How does a protein grip a surface that is both greasy and acidic? Oily side chains gain from being covered, while carboxylates resist giving up their water unless a polar partner takes its place. The site considered here, on a thioredoxin from Ktedonobacterales, has both kinds of chemistry side by side.

Target sequence: MITVTDQDFAEQVLHSSLPVIVDFTASWCPPCRALAPVFEKLSRAYVGKLRFVRMDTDENFETPVQVGIQGMPTLVLFANGQPVGRLVGPHPTRLQSGIDRLMAQISNVRV

The binder is a nanobody, numbered straight along its chain rather than by an antibody scheme.

Starting design: DVQLVESGGGLVQPGGSLRLSCAASESIDSDAAIAWYRQGPGEQRELVAVIAGPDKTKYADSVKGRFTISRDNAKNMVYLLMSNLRPEDTAVYYCNRLFNRPWGQGTQVTVSS

Co-folded model of the target and the binder:
């Protein structure tokens, strides 16, 4: 799982051929730290279907501001260069079902 | 945990100036991003300004050229200097780590003739 920056976000996320879920996170954020190991584990289950990346909002705040992040952690699913949906402060035990719900919304964008 | 407390709000006439203060209870990393937000009556909170490491600032378009965010790490202070205030700047102002929750009580700024 890779870390993205303001400089490479377009290449890694917006221009990706696969959907990308972005974890907007920071090291000072206890709920972010609690979510991180679950997010990492799930990344292995979606290989070839969904890319998992993270962005540190202390180091990279231009993209999170443009995306409209209002709380931490926030996960945003991007597909075909567009945000599809988001999870704000998801509980770690419900993270997978939340991601699957967002993935289902990708098919709605094709209409 | 670092506590952040806002102060310096008040009633000011249009065109006036005001400096808000954000006092940290202890030292915070000089690279940590600290932000000022505001919320007007019946509105959602909006990001006003961000300061992170040296020379790394960002402003909302509505306040560019009028507001200046600054930081004094020796005093554990972040400031928002507001100049040329307008009635639409009326809001409760909050400081926090960028994107952090929960919010403090804030400090009221009222711009009225």
């Amino acid at each position: 799982m890779i870390t993205v920056t303001d400089q490479d976000f377009a290449e890694q996320v917006l221009h990706s051929s696969l959907p990308v879920i972005v974890d907007f996170t920071a090291s000072w954020c206890p709920p972010c730290r609690a979510l991180a190991p679950v997010f990492e584990k799930l990344s292995r289950a979606y290989v070839g279907k969904l890319r998992f990346v993270r962005m540190d909002t202390d180091e990279n705040f231009e993209t999170p501001v443009q995306v409209g992040i209002q709380g931490m952690p926030t996960l945003v699913l991007f597909a075909n260069g567009q945000p599809v949906g988001r999870l704000v402060g998801p509980h770690p035990t419900r993270l997978q079902s939340g991601i699957d719900r967002l993935m289902a919304q990708i098919s709605n964008v094709r209409v | 945990d670092v506590q952040l407390v806002e102060s310096g709000g008040g009633l000011v006439q249009p065109g006036g100036s005001l400096r808000l203060s954000c006092a940290a209870s202890e030292s915070i990393d000089s690279d940590a991003a600290i932000a000022w937000y505001r919320q007007g009556p019946g509105e959602q909170r909006e990001l006003v300004a961000v300061i992170a490491g040296p020379d790394k600032t960002k402003y909302a378009d509505s306040v560019k050229g009028r507001f200046t965010i600054s930081r004094d790490n020796a005093k554990n202070m972040v400031y928002l200097l507001m100049s040329n205030l307008r009635p639409e700047d009326t809001a409760v102002y909050y400081c926090n780590r960028l994107f952090n929750r929960p919010w403090g009580q804030g400090t009221q700024v009222t711009v009225s003739s």

On the target, F61, E62, P64 and V65 lie in helical structure, while W28, T57 to E59 and I69 to M72 lie in loops. The nanobody faces them mainly with its three binding loops, CDR1, CDR2 and CDR3. Nothing here has been tested at the bench: every structure and every effect on binding is computed. Each variant is built on the running best and compared with it, and replacements always refer to the binder.

## Variant 1: A52D

Problem: What is the predicted binding outcome of A52D?

Solution: Impaired binding. The binder's A52, in CDR2, rests against the target's F61, and with aspartate there the model cannot place the binder reliably. A carboxylate probably suits neither that ring nor the target's nearby D58 and E59. The starting design remains the running best.

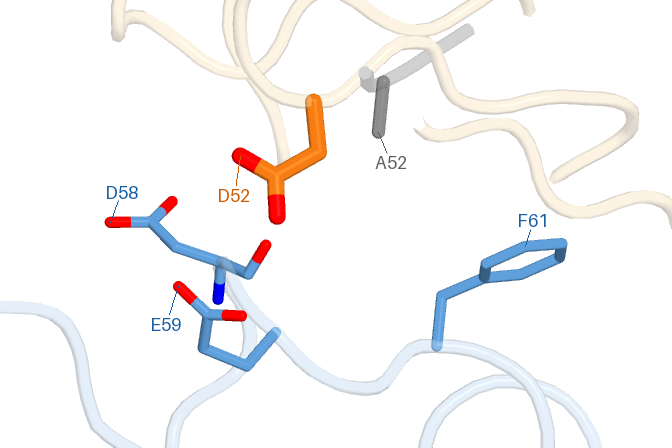
A52D beside the target's D58, E59 and F61, with the old side chain in gray, the new one in orange and target residues in blue. Only one of the repeated predictions is pictured each time, with dashes for its possible hydrogen bonds; the description keeps to bonds found in a majority of the models.

## Variant 2: K56D and K58N

Problem: In which direction do K56D and K58N push predicted binding?

Solution: Downward. Both CDR2 lysines lie against the target's F61. K56 also hydrogen-bonds to the backbone of the target's E59, while K58 reaches the target's V65 and forms a salt bridge with its E62. The variant has no dependable binding geometry. The shorter side chains probably leave the ring exposed and worsen the charge match, though their effects cannot be separated.

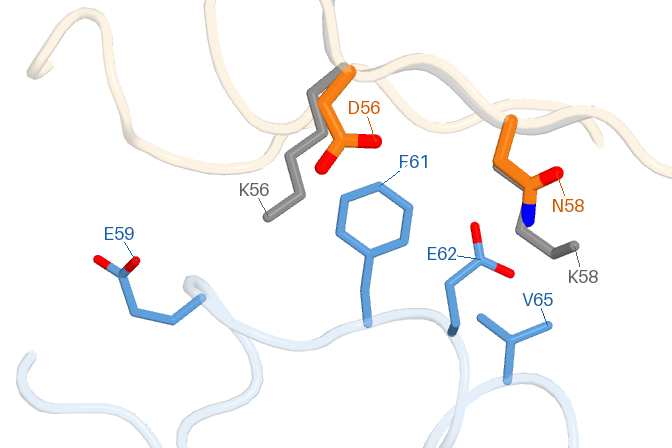
K56D and K58N, laid onto the earlier design's pose, with the target's E59, F61, E62 and V65.

## Variant 3: G53R and K56R

Problem: Are G53R and K56R tolerated without loss of predicted affinity?

Solution: Yes, and it even improves. In CDR2, G53 has no consistent partner, whereas R53 forms a salt bridge with the target's E59. R56 keeps the lysine's contacts with the target's F61 and E59 backbone. The new charge pair is a plausible explanation, but neither replacement is tested alone. Both enter the running best.

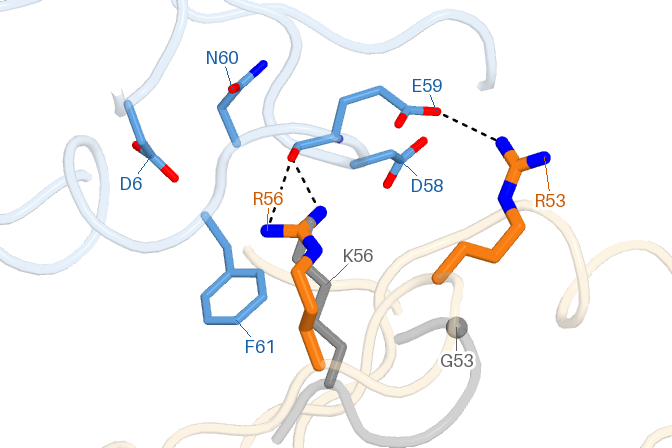
G53R and K56R near the target's D58, E59, N60 and F61.

## Variant 4: V50Q and F99S

Problem: How does predicted binding respond to V50Q and F99S?

Solution: It is greatly impaired. V50, in CDR2, touches the target's F61, and F99, in CDR3, nestles among the target's T57, P64, V65, I69 and M72. With both made polar, no convincing complex emerges. Glutamine and serine are probably poor cover for such oily surfaces.

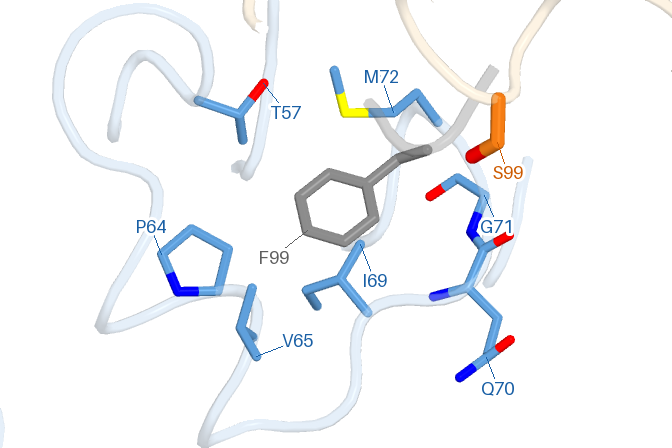
F99S, laid onto the earlier design's pose, among the target's T57, P64, V65, I69 and M72.

## Variant 5: A33G and R53D

Problem: Which way do A33G and R53D move predicted binding?

Solution: Far downward. A33, in CDR1, makes a backbone hydrogen bond to the target's D58, and R53 pairs with the target's E59. The variant's placement is uncertain. Glycine could in principle keep the backbone bond but may loosen the loop, while aspartate would turn an attraction into a repulsion. Either or both could be responsible.

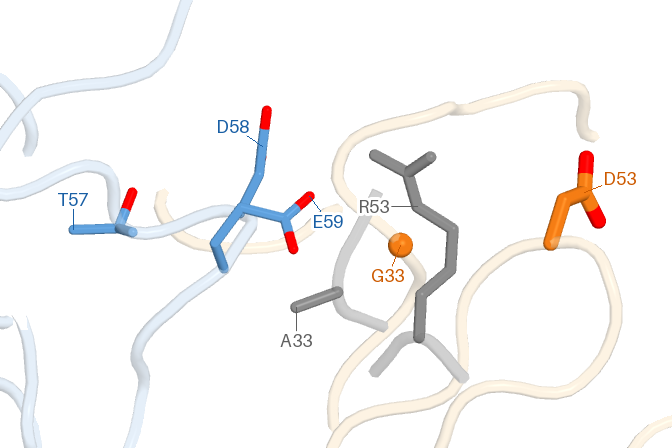
A33G and R53D with the target's T57, D58 and E59.

## Variant 6: N100A

Problem: Is N100A tolerated without loss of predicted affinity?

Solution: Yes, with affinity about unchanged. N100, in CDR3, leans on the target's W28, and alanine does the same, which suggests that the amide adds little. With no clear gain, the running best keeps N100.

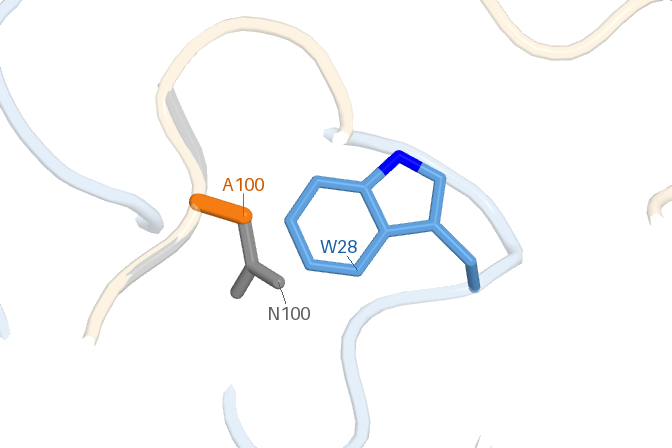
N100A next to the target's W28.

## Variant 7: K58E and F99A

Problem: What binding outcome is expected from K58E and F99A?

Solution: Impaired binding. In the running best, the binder's K58 lies on the target's F61 and its F99 fills the hollow around the target's P64, I69 and M72. The model finds no trustworthy arrangement for the variant. Alanine would leave that hollow largely empty, and glutamate would bring negative charge near the target's E62, so both are suspects.

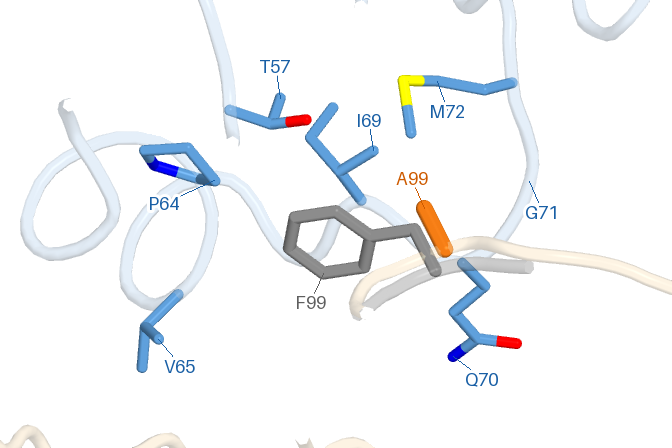
F99A among the target's T57, P64, V65, I69 and M72.

## Variant 8: R97I and N100Q

Problem: In which direction do R97I and N100Q push modelled binding?

Solution: Downward. The CDR3 residues R97 and N100 both meet the target's W28, and the variant does not settle into a clear position. Arginine's flat, charged tip suits a tryptophan ring in a way that isoleucine cannot copy. That may be the loss, although the longer glutamine could also fit poorly.

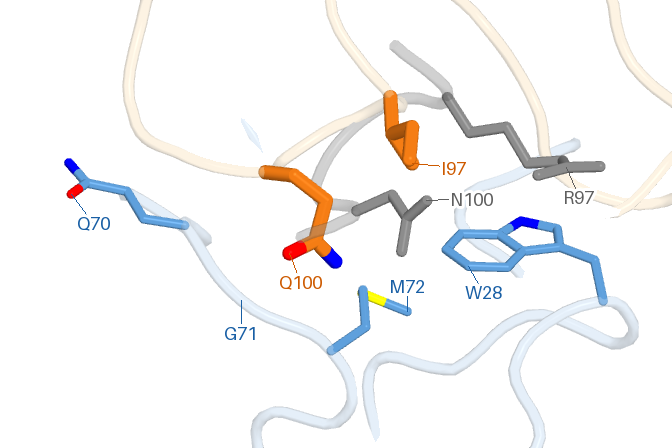
R97I and N100Q with the target's W28, Q70, G71 and M72.

## Variant 9: V50G and F99Y

Problem: Are V50G and F99Y tolerated without loss of computed affinity?

Solution: No, affinity is lost, and the docking becomes unreliable. Glycine removes the side chain that V50 sets against the target's F61. Tyrosine keeps the ring of F99 but adds a hydroxyl, which may lack room or a partner near the target's I69 and M72. The pairing hides how much each costs.

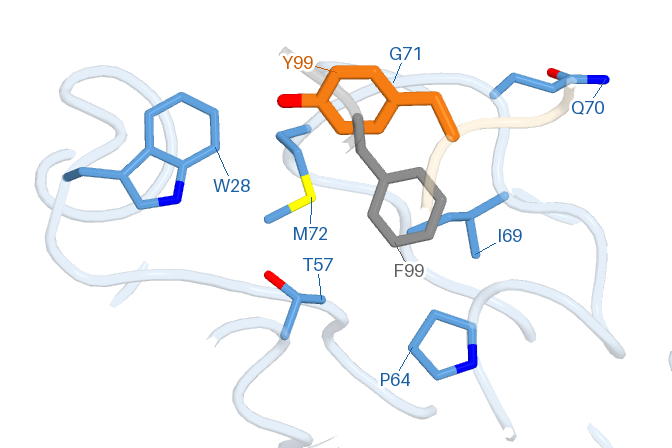
F99Y with the target's W28, T57, P64, I69 and M72.

## Variant 10: F99I

Problem: What is the predicted effect of F99I on binding?

Solution: Severe impairment. This single replacement swaps the ring that spans the target's T57, P64, V65, I69 and M72 for a smaller, branched side chain, and the model loses any firm placement. Isoleucine is also hydrophobic, so the hollow appears to select for size and shape as well as greasiness.

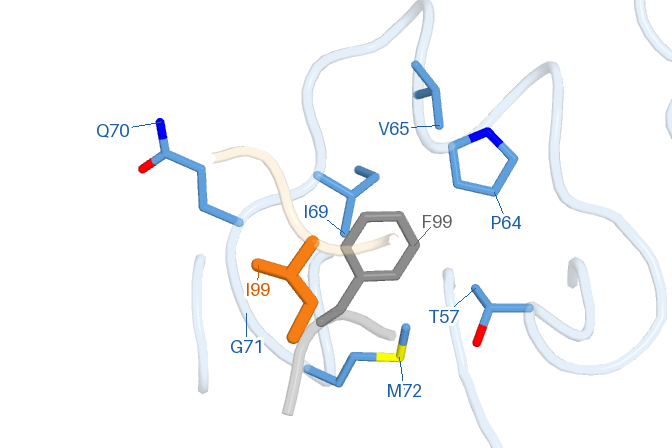
F99I among the target's T57, P64, V65, I69 and M72.

## Variant 11: D31N and F99W

Problem: Where do D31N and F99W send predicted binding?

Solution: Downward, with no well-defined complex. D31, in CDR1, only grazes the target's D58, so removing its charge looks mild. Tryptophan may be too bulky for the space that F99 occupies between the target's P64 and M72, though the variant does not isolate that effect.

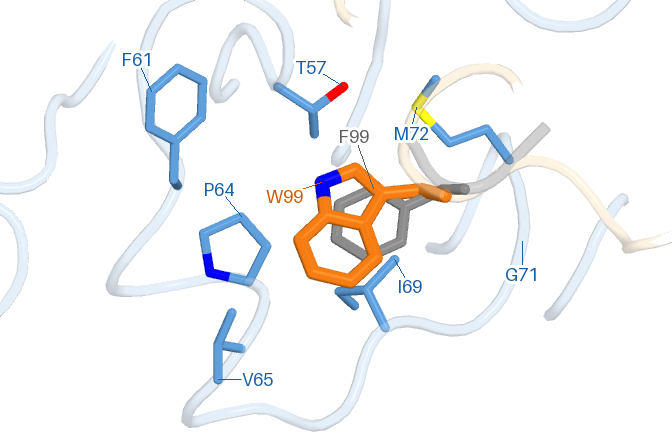
F99W with the target's T57, F61, P64, V65, I69 and M72.

## Variant 12: A33Y

Problem: Is A33Y tolerated without loss of predicted affinity?

Solution: No, affinity falls. The binder's A33 sits close enough to the target's D58 to hydrogen-bond through its backbone. With tyrosine the binding geometry is in doubt, probably because a large ring obstructs that close approach.

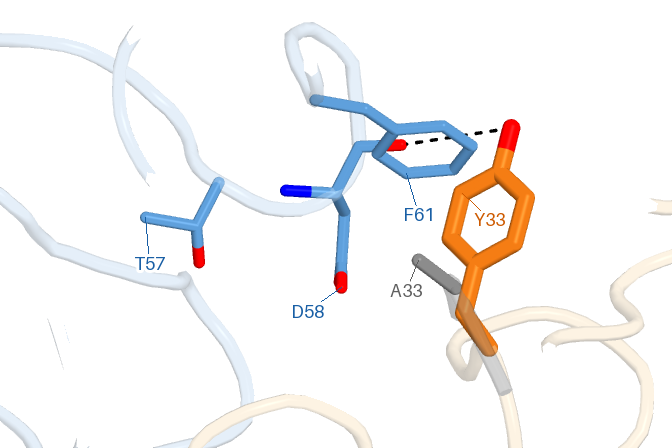
A33Y near the target's T57, D58 and F61.

## Variant 13: V50I and K58W

Problem: What is the modelled binding outcome of V50I and K58W?

Solution: Greatly improved binding. I50 keeps the valine's contact with the target's F61 and offers an extra carbon. The binder's W58 covers the target's F61 and V65, where the lysine in the running best reaches only F61. The binder's A33 also now presses against the target's D58. Fuller burial of the helix's oily face probably explains the gain, which belongs to the pair. Both replacements join the running best.

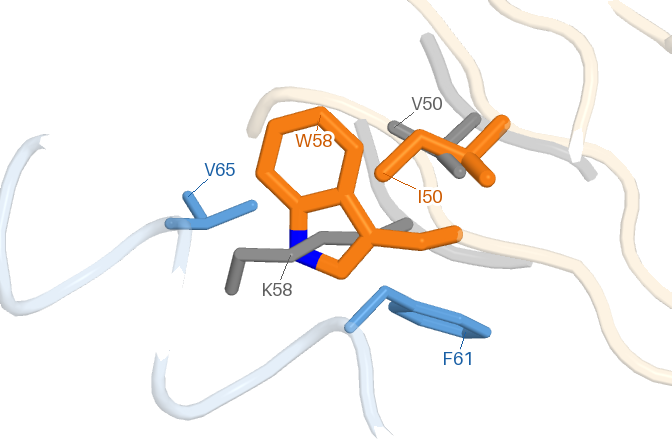
V50I and K58W against the target's F61 and V65.

## Variant 14: A52I

Problem: In which direction does A52I push predicted binding?

Solution: Steeply downward. Isoleucine keeps the alanine's contact with the target's F61 and adds one with its D58, but the binder's R53 loses its fit against the target's E59. An added contact need not help. Given the result with aspartate too, position 52 seems to have little room for anything larger than alanine.

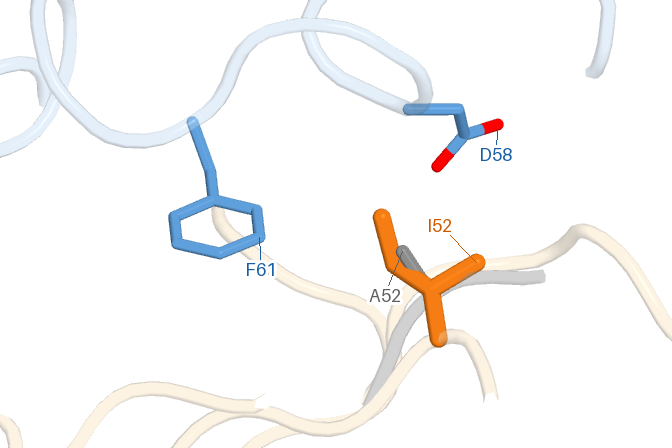
A52I beside the target's D58 and F61.

## Variant 15: N100V and R101L

Problem: Are N100V and R101L tolerated without loss of expected affinity?

Solution: No, affinity drops. Locally, CDR3 changes little: V100 still meets the target's W28, and L101, like the arginine, only skims the target's Q70. Elsewhere, the binder's A33, framework L47 and R53 lose their packing with the target's D58, V65 and E59, respectively. This hints at a shift in how the whole binder sits.

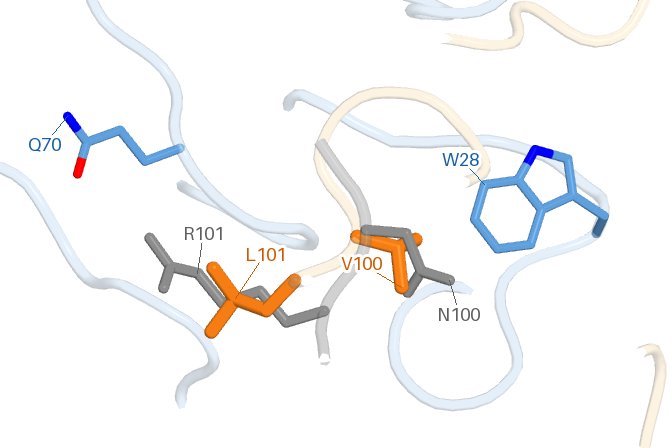
N100V and R101L with the target's W28 and Q70.

## Variant 16: R101T

Problem: What does R101T do to predicted binding?

Solution: It impairs it. Arginine and threonine both make only glancing contact with the target's Q70, so the contacts do not explain the result. Both variants that remove R101 fare worse, which could reflect a role for its charge or in shaping CDR3.

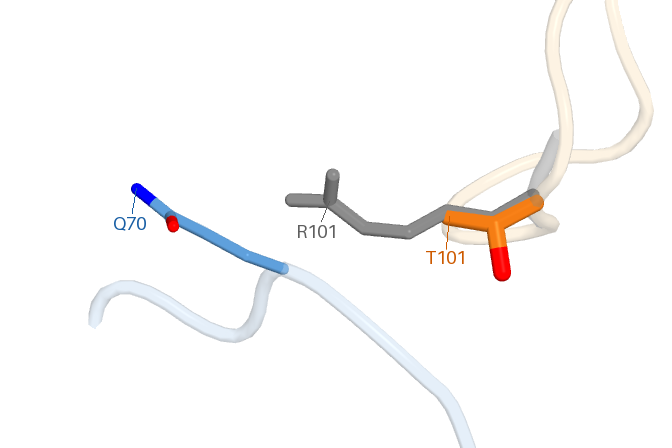
R101T near the target's Q70.

## Variant 17: R56L

Problem: Which way does R56L move predicted binding?

Solution: Upward. Leucine gives up the arginine's hydrogen bond to the target's E59 backbone and instead lies against E59 and F61. The binder's A33 now reaches the target's F61, its W58 hydrogen-bonds to the target's E62, and its L98 meets the target's T57. In exchange, the binder's L47, A52 and R53 ease away from the target's V65, F61 and E59. A compact hydrophobic side chain apparently allows a better overall fit, and L56 enters the running best.

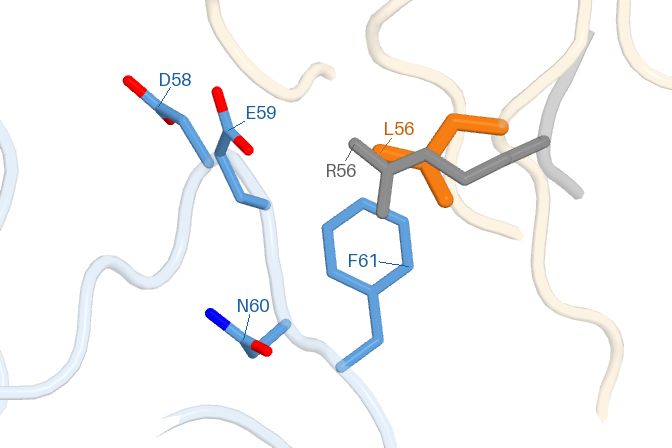
R56L with the target's D58, E59, N60 and F61.

## Variant 18: L56R and T57M

Problem: Are L56R and T57M tolerated without loss of predicted affinity?

Solution: No, affinity is lost. The restored arginine touches the target's F61 without regaining its hydrogen bond to E59. The binder's T57, in CDR2, just brushes F61, and methionine finds no lasting partner. The binder's L47 and A52 recover their contacts, but those newly gained by its A33, W58 and L98 disappear. This largely reverses the previous rearrangement, pointing to the loss of leucine, though methionine may contribute.

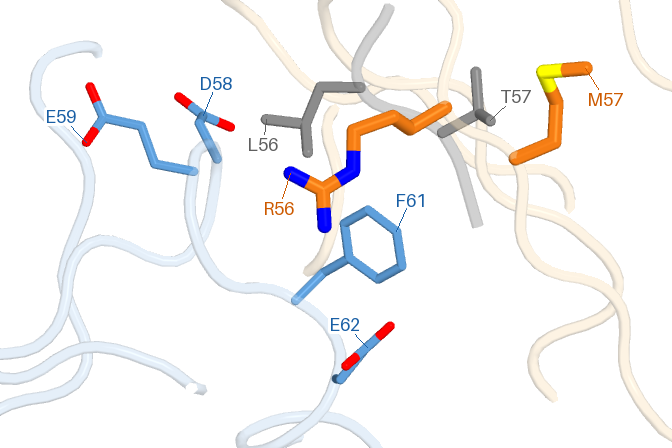
L56R and T57M near the target's D58, E59, F61 and E62.

## Variant 19: A52D and T57M

Problem: What binding outcome is predicted for A52D and T57M?

Solution: Greatly impaired binding. The binder's A52 now lies only lightly against the target's D58 and F61, and aspartate puts a negative charge close to the target's E59. The binder's M57, like the threonine, hardly reaches F61. Repulsion is the likelier cause, in keeping with the result for A52D alone.

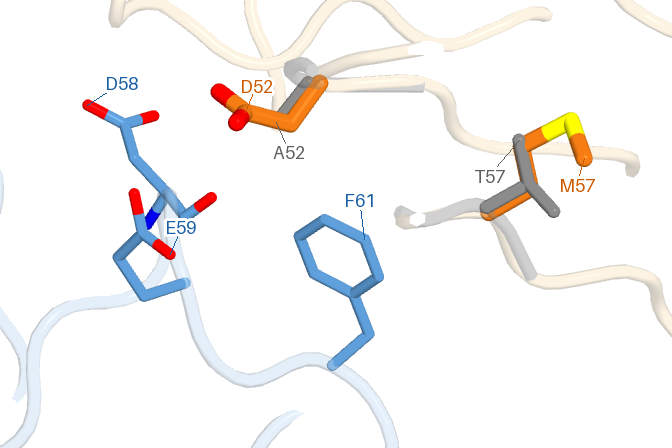
A52D and T57M with the target's D58, E59 and F61.

## What this target wants

The best design overall is variant 17, which differs from the start by V50I, G53R, K56L and K58W, all in CDR2. Its predicted binding is far better than the starting design's, although the modelled interface is only moderately certain.

Final design: DVQLVESGGGLVQPGGSLRLSCAASESIDSDAAIAWYRQGPGEQRELVAIIARPDLTWYADSVKGRFTISRDNAKNMVYLLMSNLRPEDTAVYYCNRLFNRPWGQGTQVTVSS

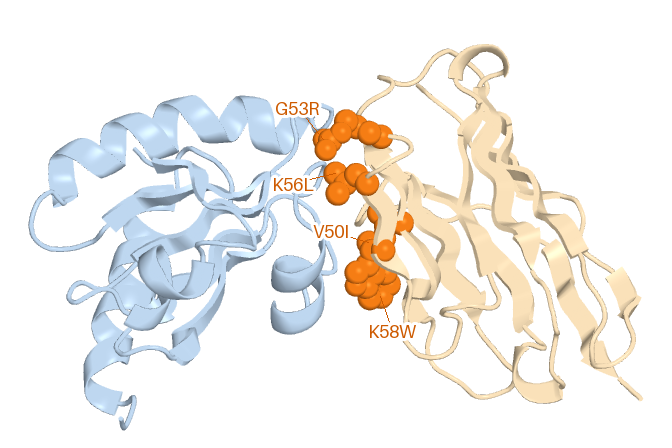
The final complex, with the target in pale blue, the binder in pale orange and the side chains that differ from the start as orange spheres.

The predictions favor hydrophobic cover for the target's F61, supplied by the binder's I50, L56, W58 and L98. Tryptophan suits position 58 because it also reaches the target's V65 and can hydrogen-bond to its E62. They also favor phenylalanine at binder position 99, which in the final design sits among the target's T57, P64 and I69 to M72. Every variant that replaces it fares worse, though only isoleucine is tried alone.

Alanine is preferred at binder positions 33 and 52, where space seems tight and A33 bonds through its backbone to the target's D58. The binder's R97 and N100 meet the target's W28, with alanine about as good at 100. R97 and R101 are worth keeping, as is R53, although it is not a main contact in the final design.

The predictions argue against acidic side chains facing the target's D58, E59 and E62, against extra bulk at binder positions 33 and 52, and against trading the hydrophobic residues at 50 and 99 for small or polar ones.